User: What is the target, and where is its site?

Model: It is a helix-turn-helix domain-containing protein from Lactobacillales, possibly just one domain of it. The site spans helices and loops near the N-terminus and in the latter part of the chain.

User: The target sequence is: MDVQKVQDNIKKVRTAKGVTQRALANYLGITEMSYSRLENQNERVDSIQLYKIAKFLNVDLDIFFNEKLTESVVYNLKIKPKKEGVS

The starting nanobody, which carries all the mutations, is: QVQLVESGGGLVQAGGSLRLSCTASGYTLSGFFVAWYRQAPGKERELVAAIYRGDITLYADSVKGRFTISRDNTKNTVSLQMDSLKPEDTAVYYCNAVRGSASYPEDYIFWGQGTQVTVSS

Computed backbone of the complex, before any changes:
Amino acid sequence: MDVQKVQDNIKKVRTAKGVTQRALANYLGITEMSYSRLENQNERVDSIQLYKIAKFLNVDLDIFFNEKLTESVVYNLKIKPKKEGVS
Amino acid sequence: QVQLVESGGGLVQAGGSLRLSCTASGYTLSGFFVAWYRQAPGKERELVAAIYRGDITLYADSVKGRFTISRDNTKNTVSLQMDSLKPEDTAVYYCNAVRGSASYPEDYIFWGQGTQVTVSS
């Protein structure tokens, strides 16, 4: 699997969950610009950052390596939005 | 207790081959995301190759077609076969193993001490 596809899958899941790049950057202890490069640069893959991103997004790392699993997660978030209330 | 031990580094002429091995004690690597990183003098450490679940592999573009990562669960070992070596591949190579997910509260992150690879022109 290409590194670019892994990065695309991260972006899809993050966006579908409504998580900002800033939120993940803060969690990782890096700048928002550095996080943006992590999602968009073809040759930058960090196993520790991948693991932490999965943990923050509350998904298993496996989904980033499987485009169909990623699309299933995104689809379910669009048709079953969480309505647990923020009261 | 848990240790990753790298081996197989050395001096080789350009065009030659080396095989690096990373062996774990204390834990089974089969469930880990295992990666080889390298760091040349004056450069940042970079990912070279990684293997997950035995058949999911990642390679840096600079090594695609030349390097092959593989796993031998009977020896609890992950190997990096390096062919067609270039002087630009000269670096210290580190083994890294990571396991954890939202389903497991504990994080397992391990590093080896590194093995030197030197490719002469």
């Amino acid at each position: 699997m290409d590194v670019q596809k892994v990065q695309d899958n991260i972006k899809k899941v993050r966006t579908a969950k409504g998580v900002t790049q800033r939120a993940l950057a803060n969690y990782l202890g890096i700048t928002e610009m550095s996080y943006s490069r992590l999602e968009n640069q073809n040759e930058r893959v960090d196993s520790i950052q991948l693991y932490k991103i999965a943990k923050f997004l509350n998904v298993d790392l496996d989904i980033f390596f499987n485009e169909k699993l990623t699309e299933s997660v995104v689809y379910n978030l669009k048709i079953k939005p969480k309505k647990e209330g923020v009261s | 207790q848990v240790q990753l031990v790298e081996s197989g580094g050395g001096l080789v002429q350009a065009g030659g081959s080396l095989r690096l091995s990373c062996t774990a004690s204390g834990y089974t690597l089969s469930g880990f995301f295992v990666a080889w990183y390298r760091q040349a003098p004056g450069k940042e450490r970079e990912l070279v190759a990684a293997i997950y679940r035995g058949d999911i592999t990642l390679y840096a573009d600079s090594v695609k077609g030349r390097f092959t990562i593989s796993r031998d669960n009977t020896k609890n070992t992950v190997s990096l076969q390096m062919d067609s070596l270039k002087p630009e591949d000269t670096a210290v190579y580190y083994c890294n193993a990571v396991r954890g997910s939202a389903s497991y509260p504990e994080d397992y992150i391990f590093w080896g001490q590194g093995t030197q690879v030197t490719v002469s022109s």

How should I read the results?

Model: Every structure and binding effect here is computed, not measured. Numbering runs sequentially along each chain, without an antibody scheme. Each mutant is compared with the parent sequence, the best design so far. The starting nanobody has no reliable pose, so its contacts are unknown.

User: What does p.Pro105Phe do in CDR3?

Model: The mutant ranks about the same and is not kept. Its placement remains uncertain.

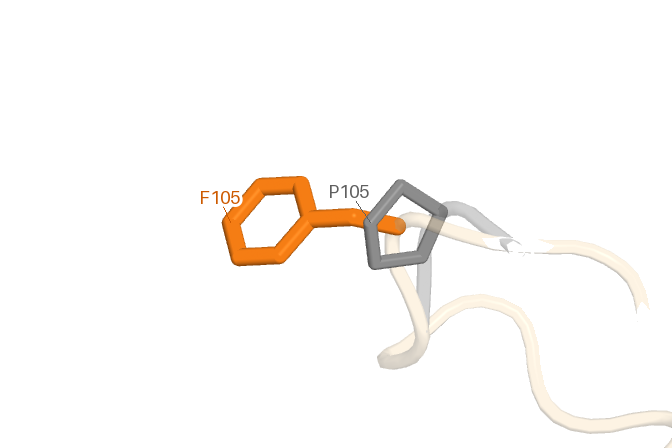
Position 105 in p.Pro105Phe, with the old side chain gray and the new one orange; target residues, blue in close-ups, are too distant to appear. Each close-up shows one of several predicted models, with close polar atoms joined by dashes; only those that persist from model to model count as bonds in the text.

User: And p.Phe33Gly + p.Leu58Ile + p.Arg99Trp, one in each CDR?

Model: This ranks worse, with no dependable pose to explain why.

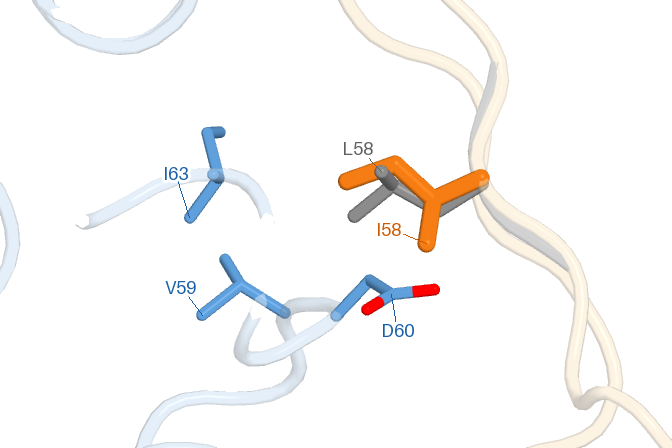
Mutation p.Leu58Ile with target Val59, Asp60 and Ile63, the old binder overlaid on the new pose.

User: How about p.Leu58Phe + p.Ser101Gly + p.Ile109Gly?

Model: It ranks worse and still lacks a clear pose. The glycines might loosen CDR3, but their effect is not isolated.

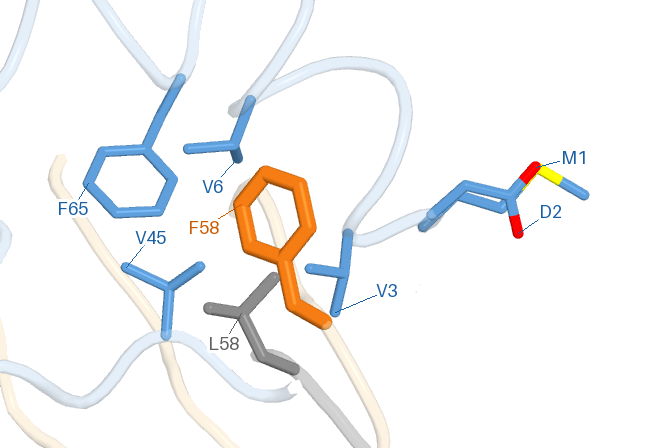
Mutation p.Leu58Phe with target Val3, Val6 and Phe65.

User: What about p.Asn96Leu + p.Ser103Gly, both in CDR3?

Model: Removing these polar side chains gives a mutant that ranks worse, with no trustworthy contacts to interpret.

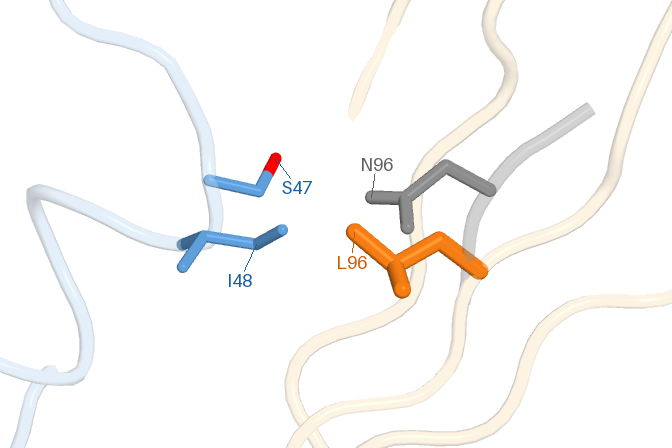
Mutation p.Asn96Leu with target Ser47 and Ile48.

User: Does p.Leu58Ile do anything alone?

Model: The ranking holds roughly level and the pose stays unresolved. The earlier drop with this mutation therefore probably involves its companions.

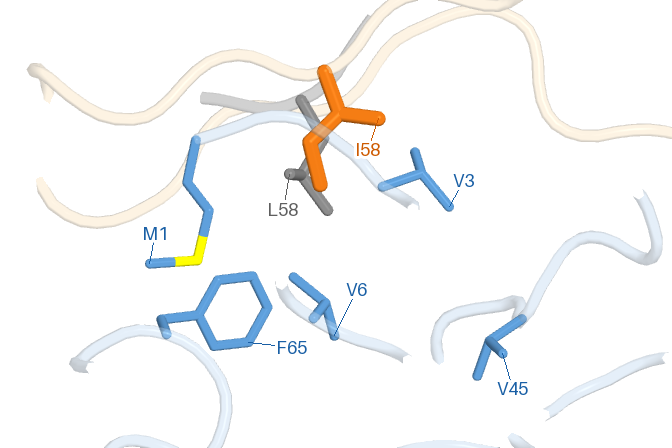
Mutation p.Leu58Ile with target Val3, Val6 and Phe65.

User: How does p.Leu29Ser + p.Ile56Asn + p.Ser103Tyr fare?

Model: It ranks worse. Aliphatic side chains in CDR1 and CDR2 turn polar, but without a credible pose the cause is unknown.

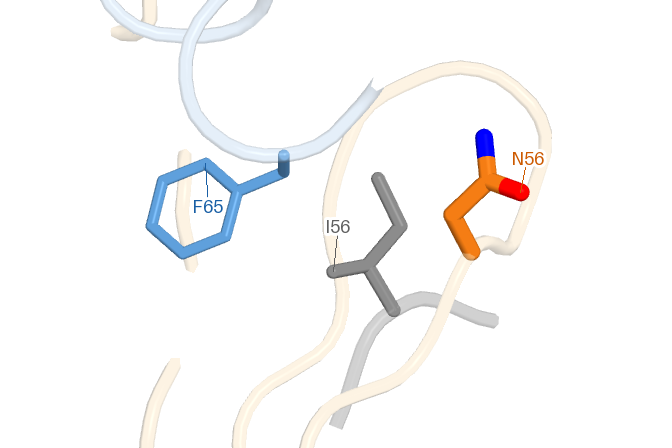
Mutation p.Ile56Asn with target Phe65.

User: And p.Phe33Tyr + p.Leu58Thr + p.Val98Pro?

Model: This one ranks worse too, again without a settled placement. Proline could disturb the strand entering CDR3, though that is conjecture.

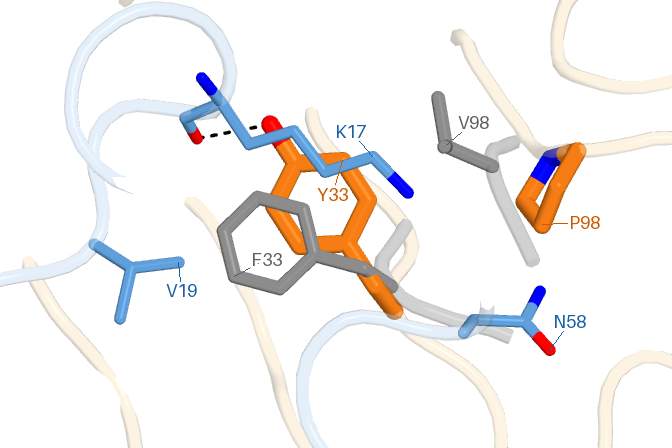
Mutations p.Phe33Tyr + p.Val98Pro with target Lys17, Val19 and Asn58, the old binder overlaid on the new pose.

User: What comes of p.Phe33Ile + p.Ala102Gln?

Model: Little changes in rank, and no firm pose emerges. The starting nanobody is still the parent sequence.

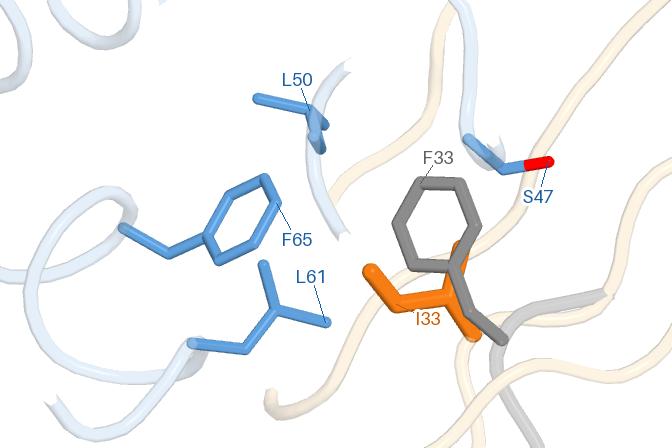
Mutation p.Phe33Ile with target Ser47, Leu50, Leu61 and Phe65.

User: What about p.Leu58Phe + p.Gly100Tyr, in CDR2 and CDR3?

Model: It ranks better and becomes the parent sequence, now with a defined pose. Phe58 rests against target Val3 and Phe65. Tyr100 lies against target Tyr51, Ala54, Lys55 and Val59, and forms a backbone-to-backbone hydrogen bond with target Leu61. The rings plausibly anchor separate nonpolar patches. Phe58 did not suffice alongside the glycine mutations, but Tyr100 is not tested alone, so credit goes to the pair.

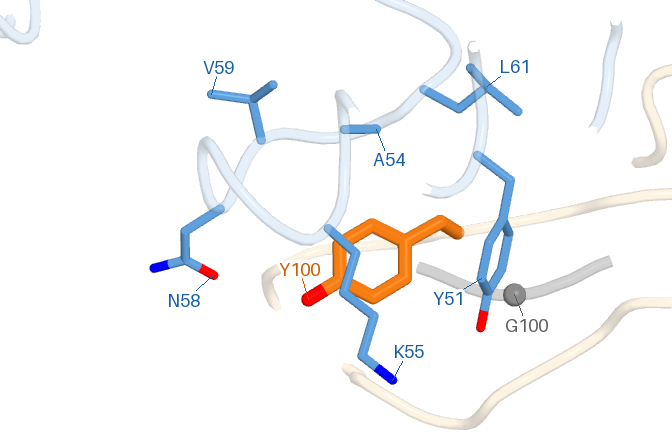
Mutation p.Gly100Tyr with target Tyr51, Ala54, Lys55, Val59 and Leu61.

User: What does p.Phe33Leu do in CDR1?

Model: Phe33 touches target Ser47, Leu50 and Phe65. The mutant ranks better and is carried forward. Leu33 has the same partners, while binder Ile109 loses target Ile48, so the contacts do not explain the gain. Leucine may simply fit this mostly hydrophobic spot more comfortably.

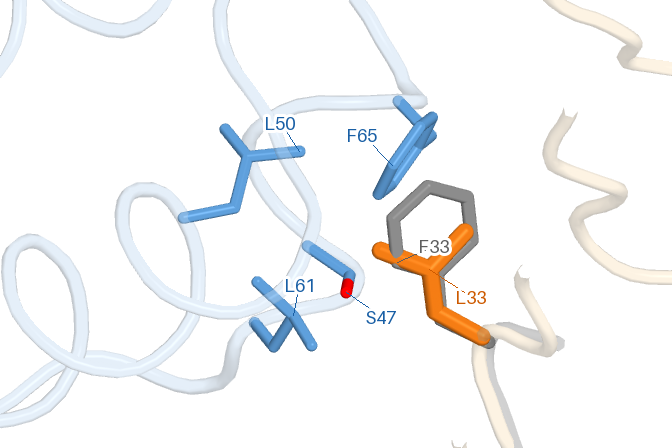
Mutation p.Phe33Leu with target Ser47, Leu50, Leu61 and Phe65.

User: And p.Tyr52Glu + p.Tyr59Gln + p.Ile109Leu?

Model: Binder Tyr52 touches target Asp62 and Phe65, Tyr59 makes a backbone hydrogen bond with target Arg44, and Ile109 meets target Tyr51. The mutant ranks about level, so the parent sequence stays. Glu52 retains only Phe65, Gln59 has no lasting contact, and Leu109 adds target Ile48. Binder Leu33 gains target Leu61, while binder Leu47 and Ile56 lose their respective contacts with Arg44 and Phe65. Gains and losses may cancel.

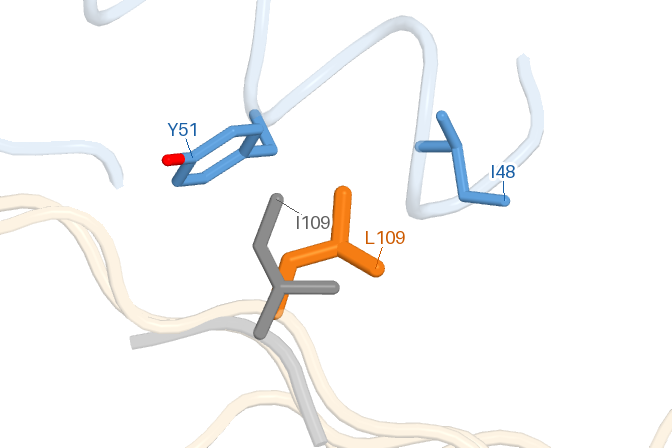
Mutation p.Ile109Leu with target Ile48 and Tyr51.

User: How about p.Ala35Gly + p.Asn96Tyr?

Model: Ala35 only grazes target Ser47, to which Asn96 hydrogen-bonds. The result ranks worse. Gly35 loses touch, while Tyr96 keeps the bond and presses against Ser47. Binder Val98 loses that serine, and binder Tyr37 shifts its hydrogen bond from it to target Asp46. The bulky ring may displace its neighbours, though glycine could also contribute.

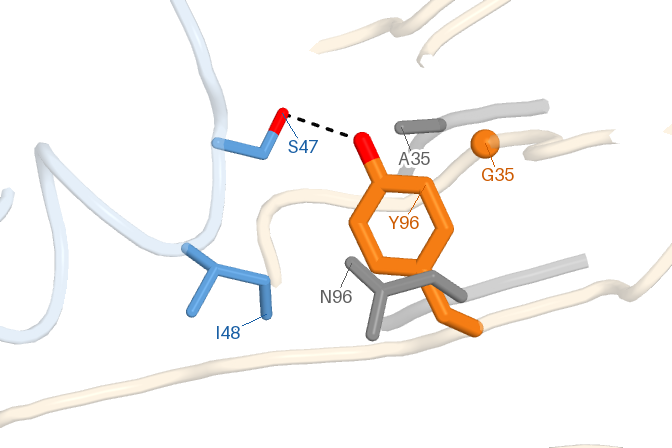
Mutations p.Ala35Gly + p.Asn96Tyr with target Ser47 and Ile48.

User: What happens with p.Phe58Leu + p.Tyr100Pro?

Model: Phe58 covers target Val3, Val6 and Phe65, and Tyr100 has its helix packing and backbone bond. The mutant ranks far worse. Leu58 loses Val6, and Pro100 touches only target Leu61, without the bond. Binder Ser101 also loses its hydrogen bond to target Asp60. Proline has no backbone NH and neither replacement has an aromatic face, which probably outweighs the packing gained elsewhere.

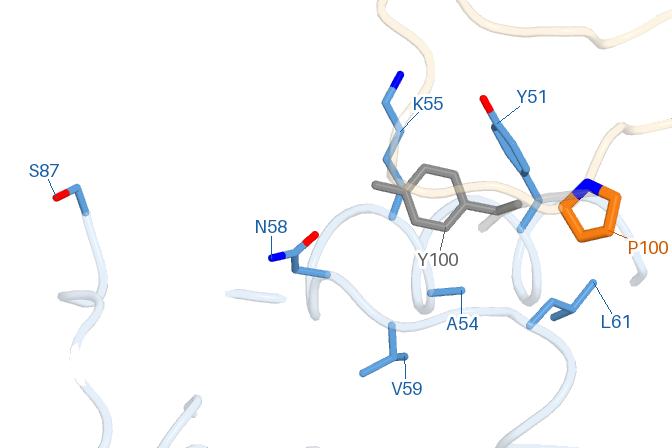
Mutation p.Tyr100Pro with target Tyr51, Ala54, Lys55, Val59 and Leu61.

User: And p.Arg53His + p.Phe58Val + p.Asn96Gly?

Model: Arg53 forms a salt bridge with target Asp62, Phe58 sits on its hydrophobic patch, and Asn96 bonds to target Ser47. This ranks far worse, and the pose becomes unreliable. Losing charge, bulk and a polar partner together may be too much; their shares cannot be separated.

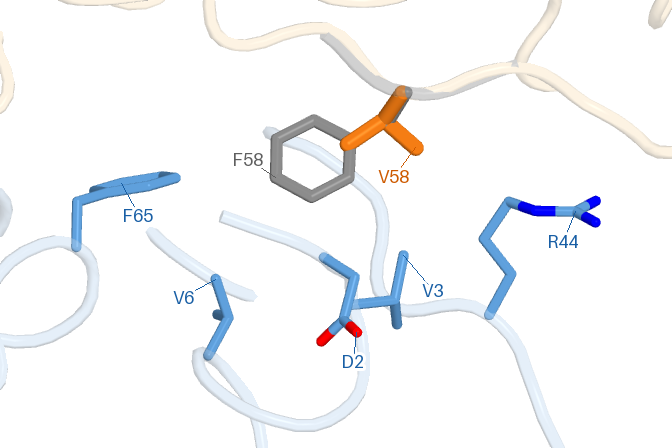
Mutation p.Phe58Val with target Val3, Val6 and Phe65, the mutant overlaid on the earlier pose.

User: What does p.Phe58Trp + p.Tyr100Glu give?

Model: Phe58 lies on target Val3, Val6 and Phe65, and Tyr100 on the surface around target Ala54. The mutant ranks far worse, with no convincing pose. Tryptophan may be too large, or glutamate may put a charge where nonpolar packing is favored.

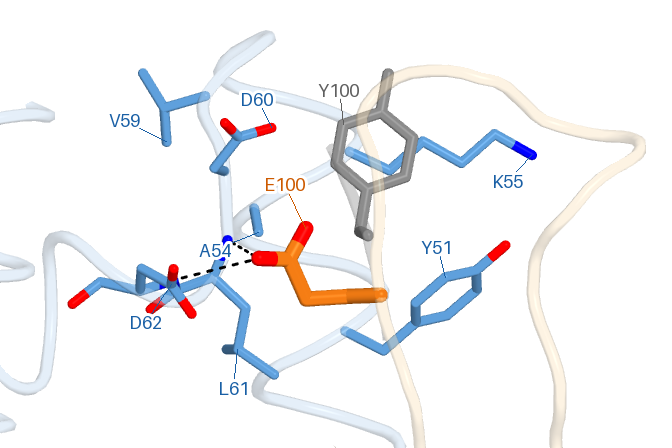
Mutation p.Tyr100Glu with target Tyr51, Ala54, Lys55, Val59 and Asp60.

User: How does p.Tyr52Lys + p.Val98Thr + p.Asp107Ile compare?

Model: Tyr52 contacts target Asp62 and Phe65, and Val98 contacts target Ser47 and Tyr51. Asp107 hydrogen-bonds to that tyrosine and forms a salt bridge with target Lys55. The mutant ranks far worse and cannot be placed reliably. Since an earlier mutant tolerates glutamate at 52, suspicion leans toward positions 98 and 107, although lysine is not cleared.

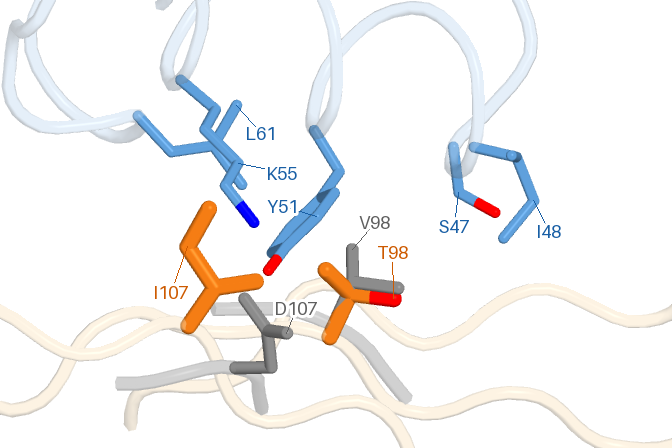
Mutations p.Val98Thr + p.Asp107Ile with target Ser47, Tyr51 and Lys55, the mutant overlaid on the earlier pose.

User: What about p.Gly54Thr + p.Ser101Arg + p.Ala102Val?

Model: Gly54 has no stable contact, and Ser101 hydrogen-bonds to target Asp60. Ala102 touches target Asn58 and Val59, with a backbone hydrogen bond to Asp60. This ranks better and becomes the parent sequence. Thr54 stays off the target, Arg101 leans on Asp60 without a predicted salt bridge, and Val102 keeps alanine's contacts. Fuller packing or positive charge near the aspartate may help, but no mutation is isolated.

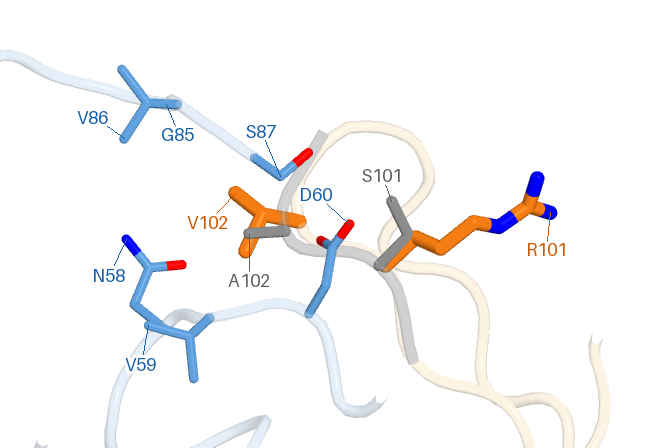
Mutations p.Ser101Arg + p.Ala102Val with target Asn58, Val59 and Asp60.

User: And p.Gly31Asp + p.Val102Glu?

Model: Gly31 just brushes target Asp62, while Val102 lies against target Asn58 and Val59 and bonds to Asp60 through the backbone. The mutant ranks worse. Asp31 makes no persistent contact. Glu102 keeps the backbone bond but loses Val59 and brings negative charge close to Asp60. Repulsion is a likely contributor, despite new contacts from binder Arg53 to target Asp62 and binder Tyr100 to target Asn58.

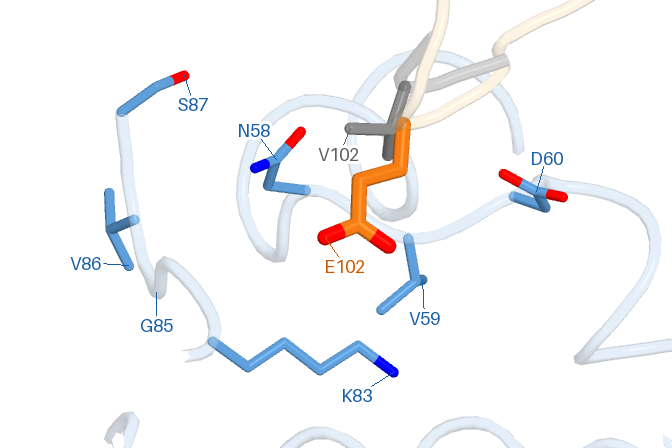
Mutation p.Val102Glu with target Asn58, Val59 and Asp60.

User: Which design is best overall?

Model: The one carrying p.Phe33Leu + p.Gly54Thr + p.Leu58Phe + p.Gly100Tyr + p.Ser101Arg + p.Ala102Val. It ranks far better than the start, with a moderately confident predicted interface.

Its sequence is: QVQLVESGGGLVQAGGSLRLSCTASGYTLSGFLVAWYRQAPGKERELVAAIYRTDITFYADSVKGRFTISRDNTKNTVSLQMDSLKPEDTAVYYCNAVRYRVSYPEDYIFWGQGTQVTVSS

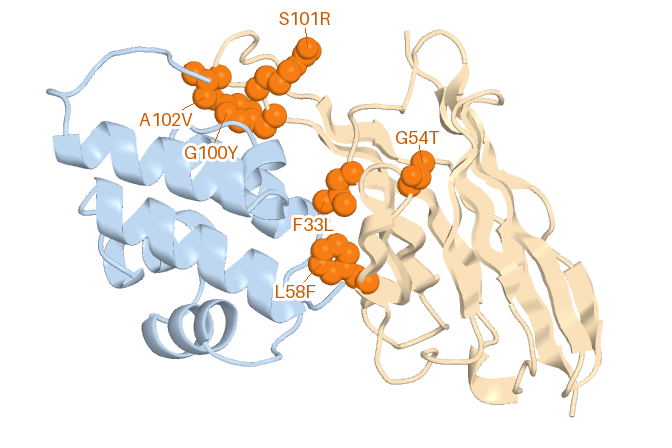
The final complex, with the target pale blue, the binder pale orange and side chains that differ from the start as orange spheres.

User: What does this target want from a binder?

Model: The predictions favor hydrophobic cover around target Phe65, supplied by binder Leu33, Tyr52, Ile56 and Phe58, with that phenylalanine also reaching target Val3 and Val6. They favor tyrosine at binder position 100, lying across target Tyr51, Ala54, Lys55 and Val59 with its backbone bonded to target Leu61. Binder Arg101 and nonpolar Val102 follow the target loop at Asp60.

Polar partners complete the modelled interface: binder Tyr37 and Asn96 bond to target Ser47, and binder Asp107 pairs with target Tyr51 and Lys55. Binder Val98 packs between Ser47 and Tyr51 of the target.

The predictions argue against acidic side chains near target Asp60, proline or glutamate at binder position 100, and replacing binder Phe58, Asn96, Val98 or Asp107. These cautions come from combined mutations, so each is tentative for any single position.